The target is a DUF370 domain-containing protein from Bacillaceae: MYIHVGEDVMVRTDEIIAIIDRDTVQFSEEIQQFLKTKDKNLCNLAKGSYKSLVITTNELYLSPLASSTLKKRSKKYSNYENLL

The starting design was a 93-residue minibinder: SVPEVLEELRRIAEEEKDPENKKLFQKFYNALSKGYEADLAAGPESKGAFASQAGADTFDPIHAKLGKRSPKAVHKFDKIGAKFIQAMIKWLN

In silico complex, binder last:
């Protein structure tokens, strides 16, 4: 299944590793350092400020879409909440 | 590796002295380990979806709570969180 993460970019939900809110990224030295190590794979899809960071197996995306929206769209299994 | 990161997280939670911070680290560990075990049970076709969803559901709320309580604790949380993400990338590539 594919979801939009901004502009015309579609991402396979089974490749998504993490969806992180902008505020978390901005207050985290460790996540910012991680992003610097992945600079070549970082795709900025936001024209202004981004709202979320989407990490996949191949690419990282700065998305204009809210993290809560993307988390809701990315649900893959119907009973995953019972496992959490 | 994912199992090594989860073991490190378990130790961080066990060694944390502040009871509220301890509960937050335990919550993170429990969610990630349960997700990882579900991925193992489902086989490679799961592509880490359970562990990844567990991380996505818990990382931002726990980061926010720890950040309000302790700069030292949230730094430790972010470090282990970044290790988990890196271990997942390696495992799924």
């Amino acid at each position: 299944m594919y979801i939009h993460v901004g502009e015309d970019v579609m991402v396979r939900t089974d490749e998504i590793i993490a969806i992180i809110d902008r505020d978390t990224v901005q207050f985290s030295e460790e996540i910012q350092q991680f992003l610097k190590t992945k600079d070549k794979n970082l795709c900025n899809l936001a024209k202004g400020s981004y709202k979320s960071l989407v990490i996949t197996t191949n690419e990282l995306y700065l998305s204009p879409l809210a993290s809560s929206t993307l988390k809701k769209r990315s649900k893959k299994y119907s009973n995953y909440e019972n496992l959490l | 590796s994912v199992p090594e990161v989860l073991e490190e997280l378990r130790r961080i939670a066990e060694e944390e002295k502040d009871p509220e911070n301890k509960k937050l680290f335990q919550k993170f560990y429990n969610a990630l380990s349960k997700g990882y075990e579900a991925d193992l049970a489902a086989g490679p076709e799961s592509k880490g979806a359970f562990a990844s969803q567990a991380g996505a559901d818990t990382f931002d709320p726990i980061h926010a709570k720890l950040g309000k309580r302790s700069p030292k604790a949230v730094h430790k949380f972010d470090k282990i969180g970044a290790k988990f993400i890196q271990a997942m990338i390696k495992w799924l590539n």

The site centred on a nonpolar patch formed by target strand residues I17, A18, I20 and I55 and helix residues I31 and F34, with charged groups such as E30 and K71 around it. The binder covered it mainly with helices 3 and 4. All structures and binding outcomes here were predicted, and none was measured. Each step was compared with the parent sequence, the best design up to that point, and only mutations that improved on it were carried forward.

## Step 1: F50Q and K79R

Binder F50, in helix 3, lay against target Y77, Y80 and L83, while K79, in helix 4, touched target E30. Computed binding went down. R79 still met target E30, but Q50 had no steady partner, and nearby contacts shifted. The cost could not be assigned to either mutation alone.

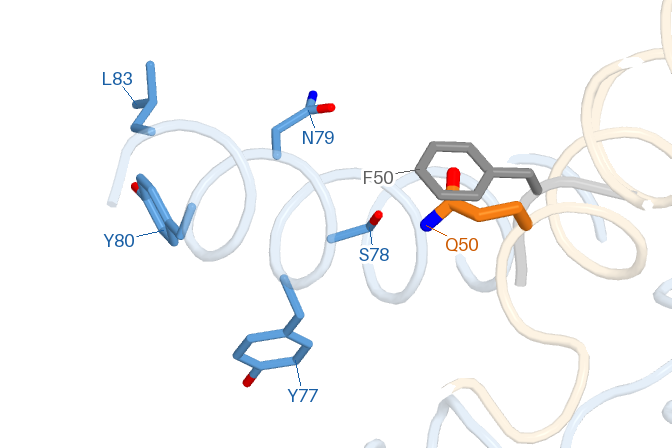
F50Q near target Y77, Y80 and L83, with the old side chain gray, the new one orange and target residues blue. Each close-up shows one of several predicted models, with close polar atoms joined by dashes; some don't hold up in repeat predictions, and the text doesn't count them.

## Step 2: G67R

Binder G67, in helix 3, had no stable contact with the target. Arginine was predicted to strengthen binding and entered the parent sequence. It rested on target F27, as binder H63 and V74 now also did. Its long side chain probably helped enclose a ring that glycine could not reach.

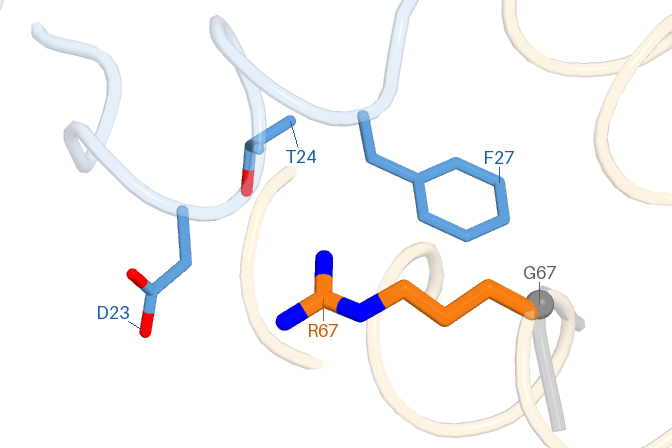
G67R beside target D23, T24 and F27.

## Step 3: D57Y and F59N

In binder helix 3, D57 had no steady partner, whereas F59 sat against target I20, T24 and I31. The pair came out behind in the prediction. Y57 reached target Y80, but N59 only grazed I20 and T24. Putting a small polar amide on this largely nonpolar patch was the likely cost, though it was not tested separately.

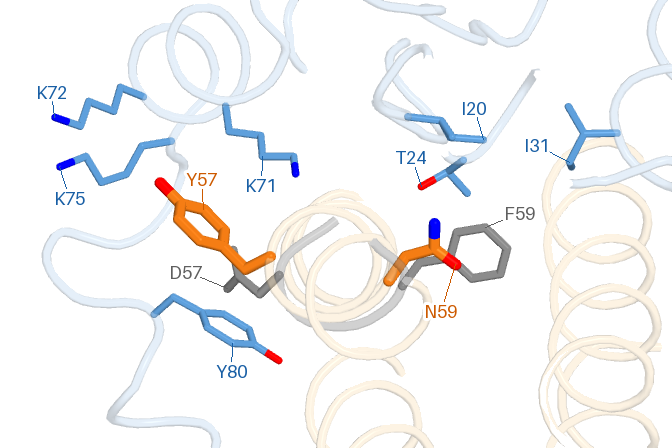
D57Y and F59N with target I20, T24, I31 and Y80.

## Step 4: R67Q

Binder R67 had been leaning on target F27. Glutamine was predicted to weaken binding. It still touched the ring, although binder V74 no longer did, suggesting that arginine's greater length or positive charge mattered.

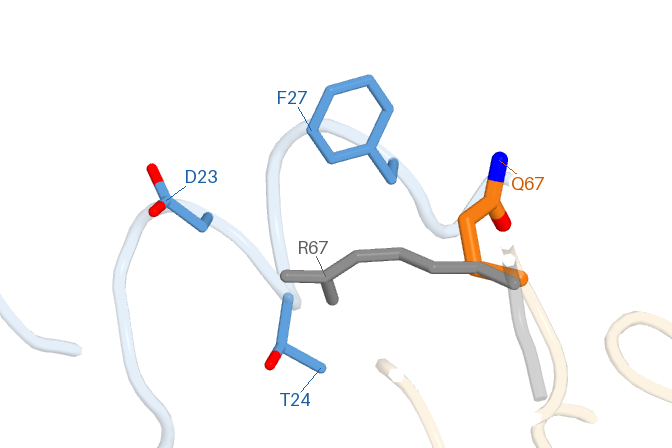
R67Q beside target D23, T24 and F27.

## Step 5: A82S and I89L

In binder helix 4, A82 brushed target E30 and I89 rested on target F34. Computed binding held level, so the parent sequence stayed. S82 made only glancing contacts, and L89 added target I55. Leucine presumably did much the same nonpolar job as isoleucine.

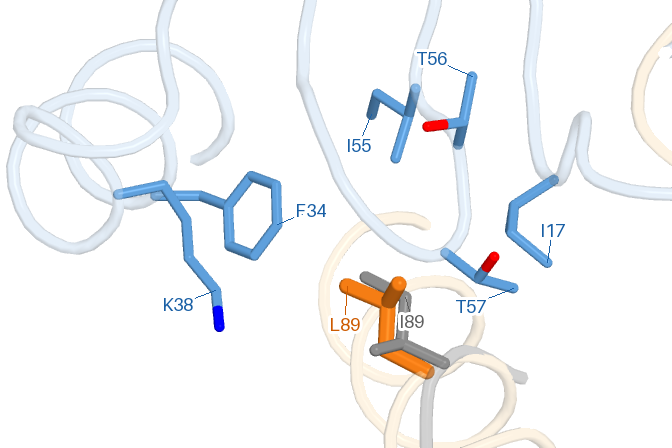
I89L among target I17, F34 and I55.

## Step 6: A54L

Binder A54, in helix 3, lacked a steady target contact in the parent sequence. Leucine was predicted to be harmless, with no gain. It reached target Y80 and L84, so extra packing near the end of the target chain seemed to count for little.

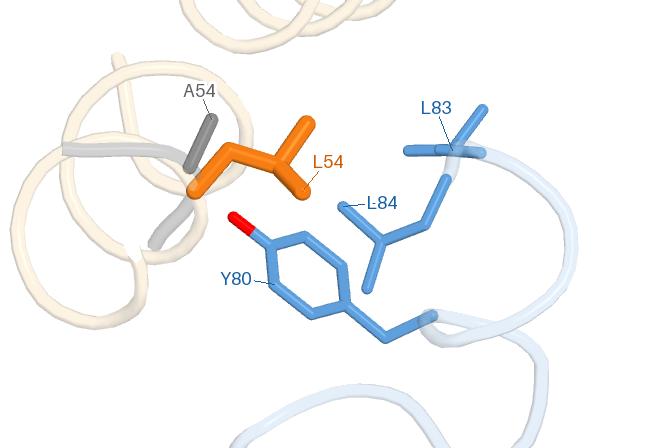
A54L near target Y80, L83 and L84.

## Step 7: S52A

Binder S52, in helix 3, hydrogen-bonded to the backbone of target I16 and touched I17. The prediction barely moved. Alanine kept the I17 contact without the hydrogen bond, which may have been worth little more than a bond to water.

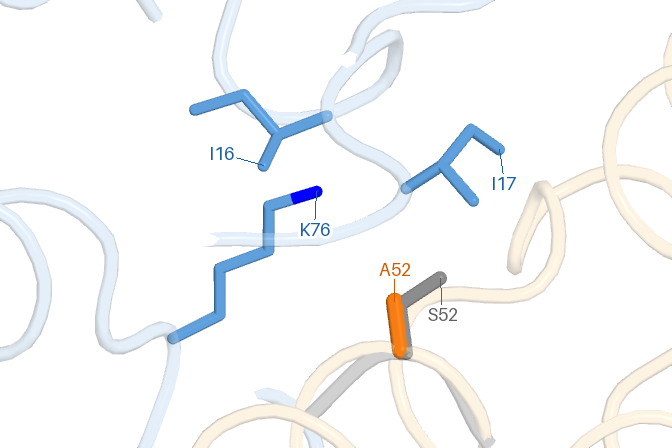
S52A beside target I16 and I17.

## Step 8: R67W

Binder R67 shared target F27 with binder H63 and V74. With tryptophan, computed binding went down sharply. W67 touched F27, but both neighbours lost their hold on it. The bulky, rigid indole may have crowded them away, and the positive charge was gone as well.

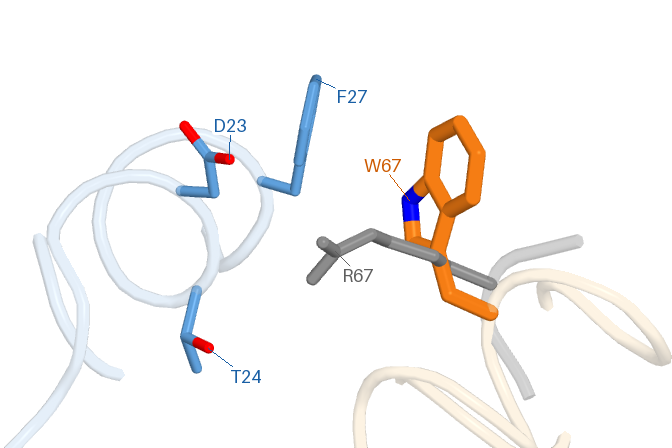
R67W beside target D23, T24 and F27.

## Step 9: F50Y and D78S

Binder F50 contacted target Y77, Y80 and L83, while D78, in helix 4, touched target S28 and E30 and hydrogen-bonded to S28. The variant came out even in the prediction. Y50 retained only target Y77, and S78 preserved the hydrogen bond, which apparently did not require a negative charge.

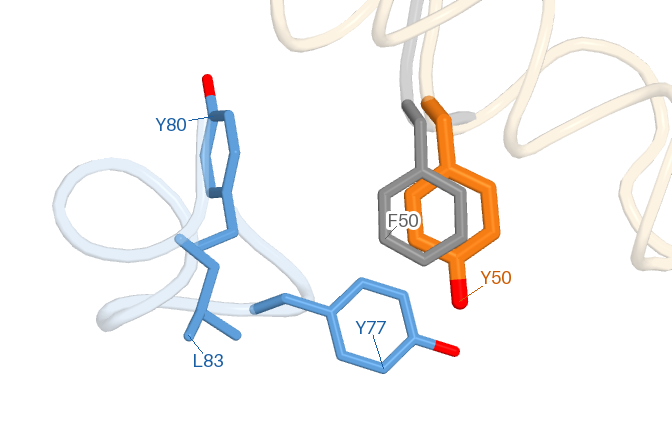
F50Y near target Y77, Y80 and L83.

## Step 10: G55F and H75K

Binder G55, in helix 3, had no lasting target contact, and H75, in helix 4, lay against target E30. Computed binding went up, and both mutations joined the parent sequence. F55 covered target A18 and I20, while binder K75 formed salt bridges with target E29 and E30. Filling space over the nonpolar strand and pairing opposite charges were both plausible gains, but their shares were not separated.

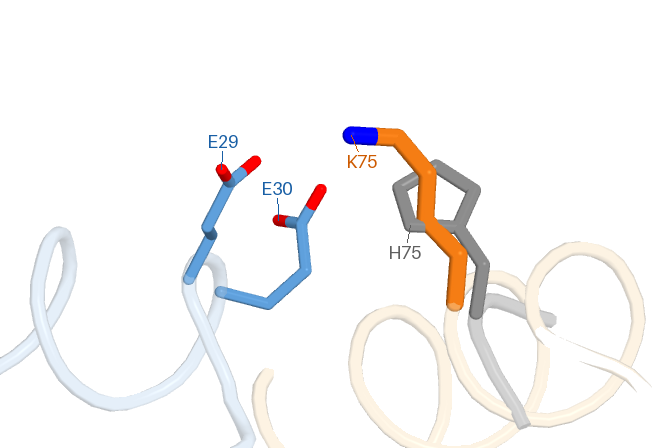
H75K facing target E29 and E30.

## Step 11: I89V and L92Q

Near the end of binder helix 4, I89 touched target I17, and L92 skimmed I17 and T57. Predicted binding was essentially unchanged. V89 held on to I17, and Q92 settled against both target residues, so this edge appeared tolerant of smaller or more polar side chains.

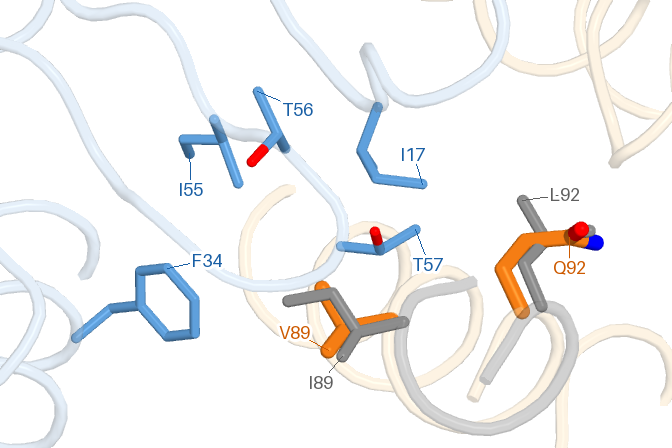
I89V and L92Q near target I17, F34 and T57.

## Step 12: A82L and I89F

Binder A82 scarcely reached target I31, and I89 lay on target I17. The pair finished level with the parent sequence in the prediction. L82 met target E30, I31 and F34, and F89 spread over I17, I55 and T57. Losses elsewhere may have offset this packing, including binder K75's salt bridge to target E29 and binder I85's contact with target F34.

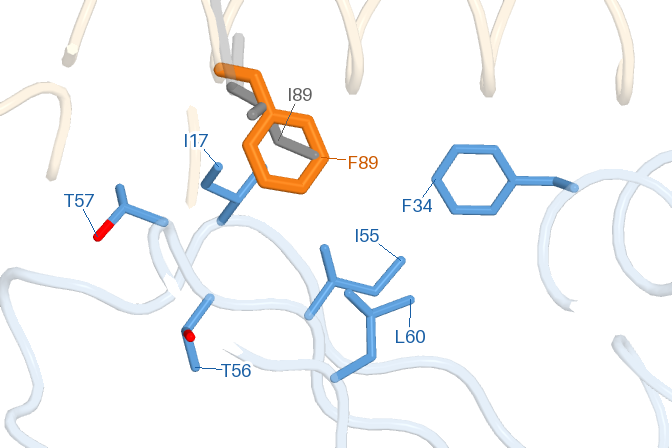
I89F among target I17, I55 and T57.

## Step 13: F50G and S52A

Binder F50 now touched only target Y80, while S52 still engaged target I17 and the I16 backbone. Together the mutations were predicted to be harmless. G50 had no steady contact, and A52 kept only I17. The ring at position 50 thus seemed dispensable here, so its loss alone was a poor explanation for step 1.

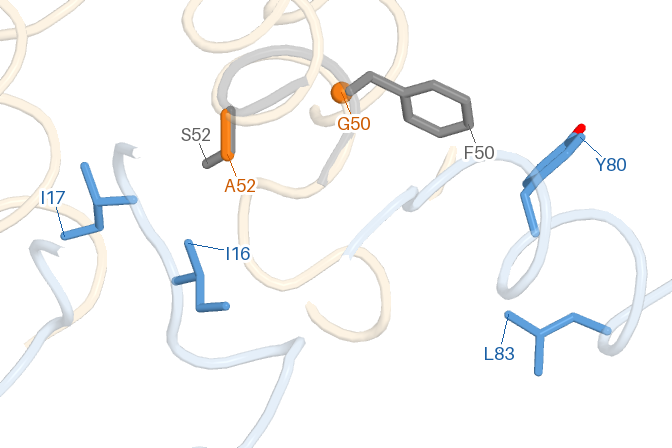
S52A and F50G with target I16, I17, Y80 and L83.

## Step 14: I85V

Binder I85, in helix 4, nestled among target A18, F34 and I55. Computed binding stayed about the same. Valine, one carbon smaller, retained only I55, and the contacts did not explain why this cost so little.

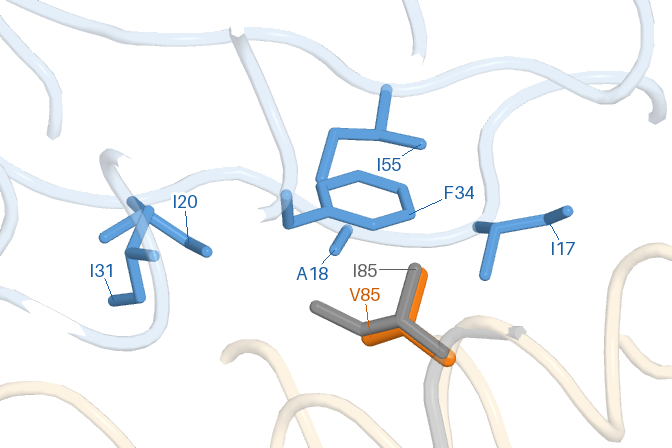
I85V among target A18, F34 and I55.

## Step 15: N93D

N93, the binder's C-terminal residue, hydrogen-bonded to the backbone of target T57. Aspartate made no appreciable difference to predicted binding. It had no stable target contact, suggesting that a bond at this probably mobile chain end contributed little.

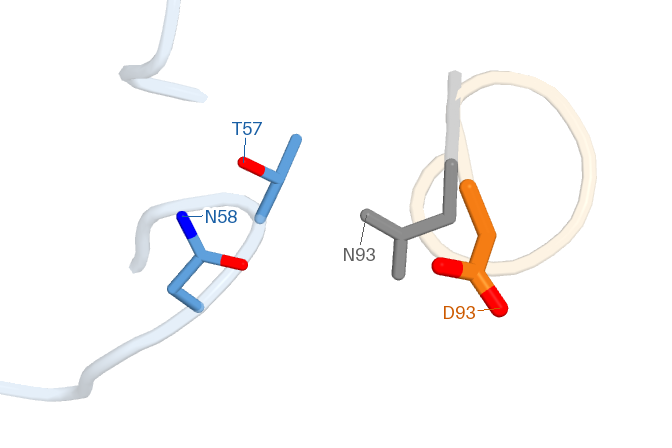
N93D near target T57 and N58.

## Step 16: A56I and A82V

Binder A56, in helix 3, hydrogen-bonded through its backbone to target K71, and A82 lightly brushed target I31. The pair came out ahead in the prediction and was carried forward. I56 lay against target A18, I19 and K71, and V82 against target E30, I31 and F34. Binder R67 also gained a hydrogen bond to target T24, and V74 returned to target F27. The branched side chains probably filled gaps left by alanine, though neither could be credited alone.

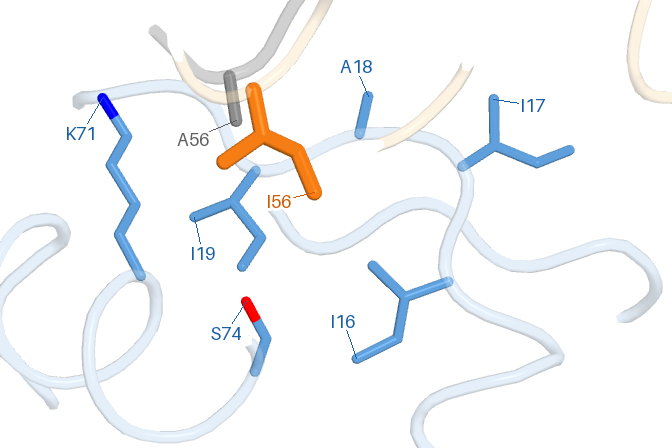
A56I beside target A18, I19 and K71.

## Step 17: K34R and F50Y

Binder K34, in helix 2, touched target L83 and L84 and hydrogen-bonded to the L84 backbone, while F50 also met L83. Computed binding went neither up nor down, and the parent sequence stood. R34 lost those contacts and Y50 shifted to target Y77, again suggesting that this end of the target mattered little.

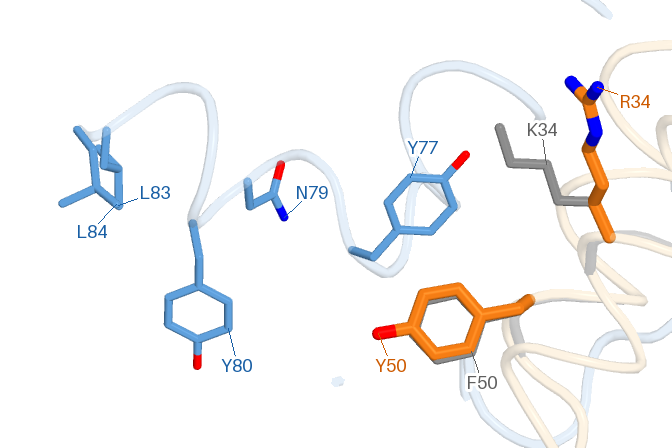
F50Y and K34R near target Y77, L83 and L84.

## The best design and its interface

The design from step 16 was the best overall. It carried G55F, A56I, G67R, H75K and A82V, and came out far ahead of the start in the prediction.

Its sequence was: SVPEVLEELRRIAEEEKDPENKKLFQKFYNALSKGYEADLAAGPESKGAFASQAFIDTFDPIHAKLRKRSPKAVKKFDKIGVKFIQAMIKWLN

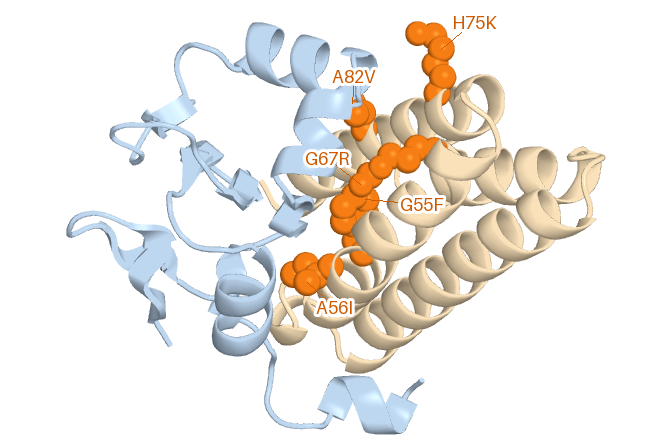
The final complex, with the target pale blue, the binder pale orange and side chains that differ from the start as orange spheres.

The predictions favored nonpolar coverage of target A18, I19, I20, I31 and F34, supplied by aromatic side chains at binder positions 55 and 59 and branched ones at 56, 82 and 85. Most of that evidence came from paired mutations.

Around this core, they favored arginine at binder position 67 against target F27 and, together with F55, lysine at 75 opposite target E29 and E30. Binder D60 kept its polar bonds to target D21, T24 and K71, but was never varied. Binder positions 52, 54, 89, 92 and 93 accepted substitutions without predicted gain.

The predictions argued against glutamine and especially tryptophan at 67, and against the pairs F50Q with K79R and D57Y with F59N. The latter suggested keeping small polar side chains off the target's nonpolar centre.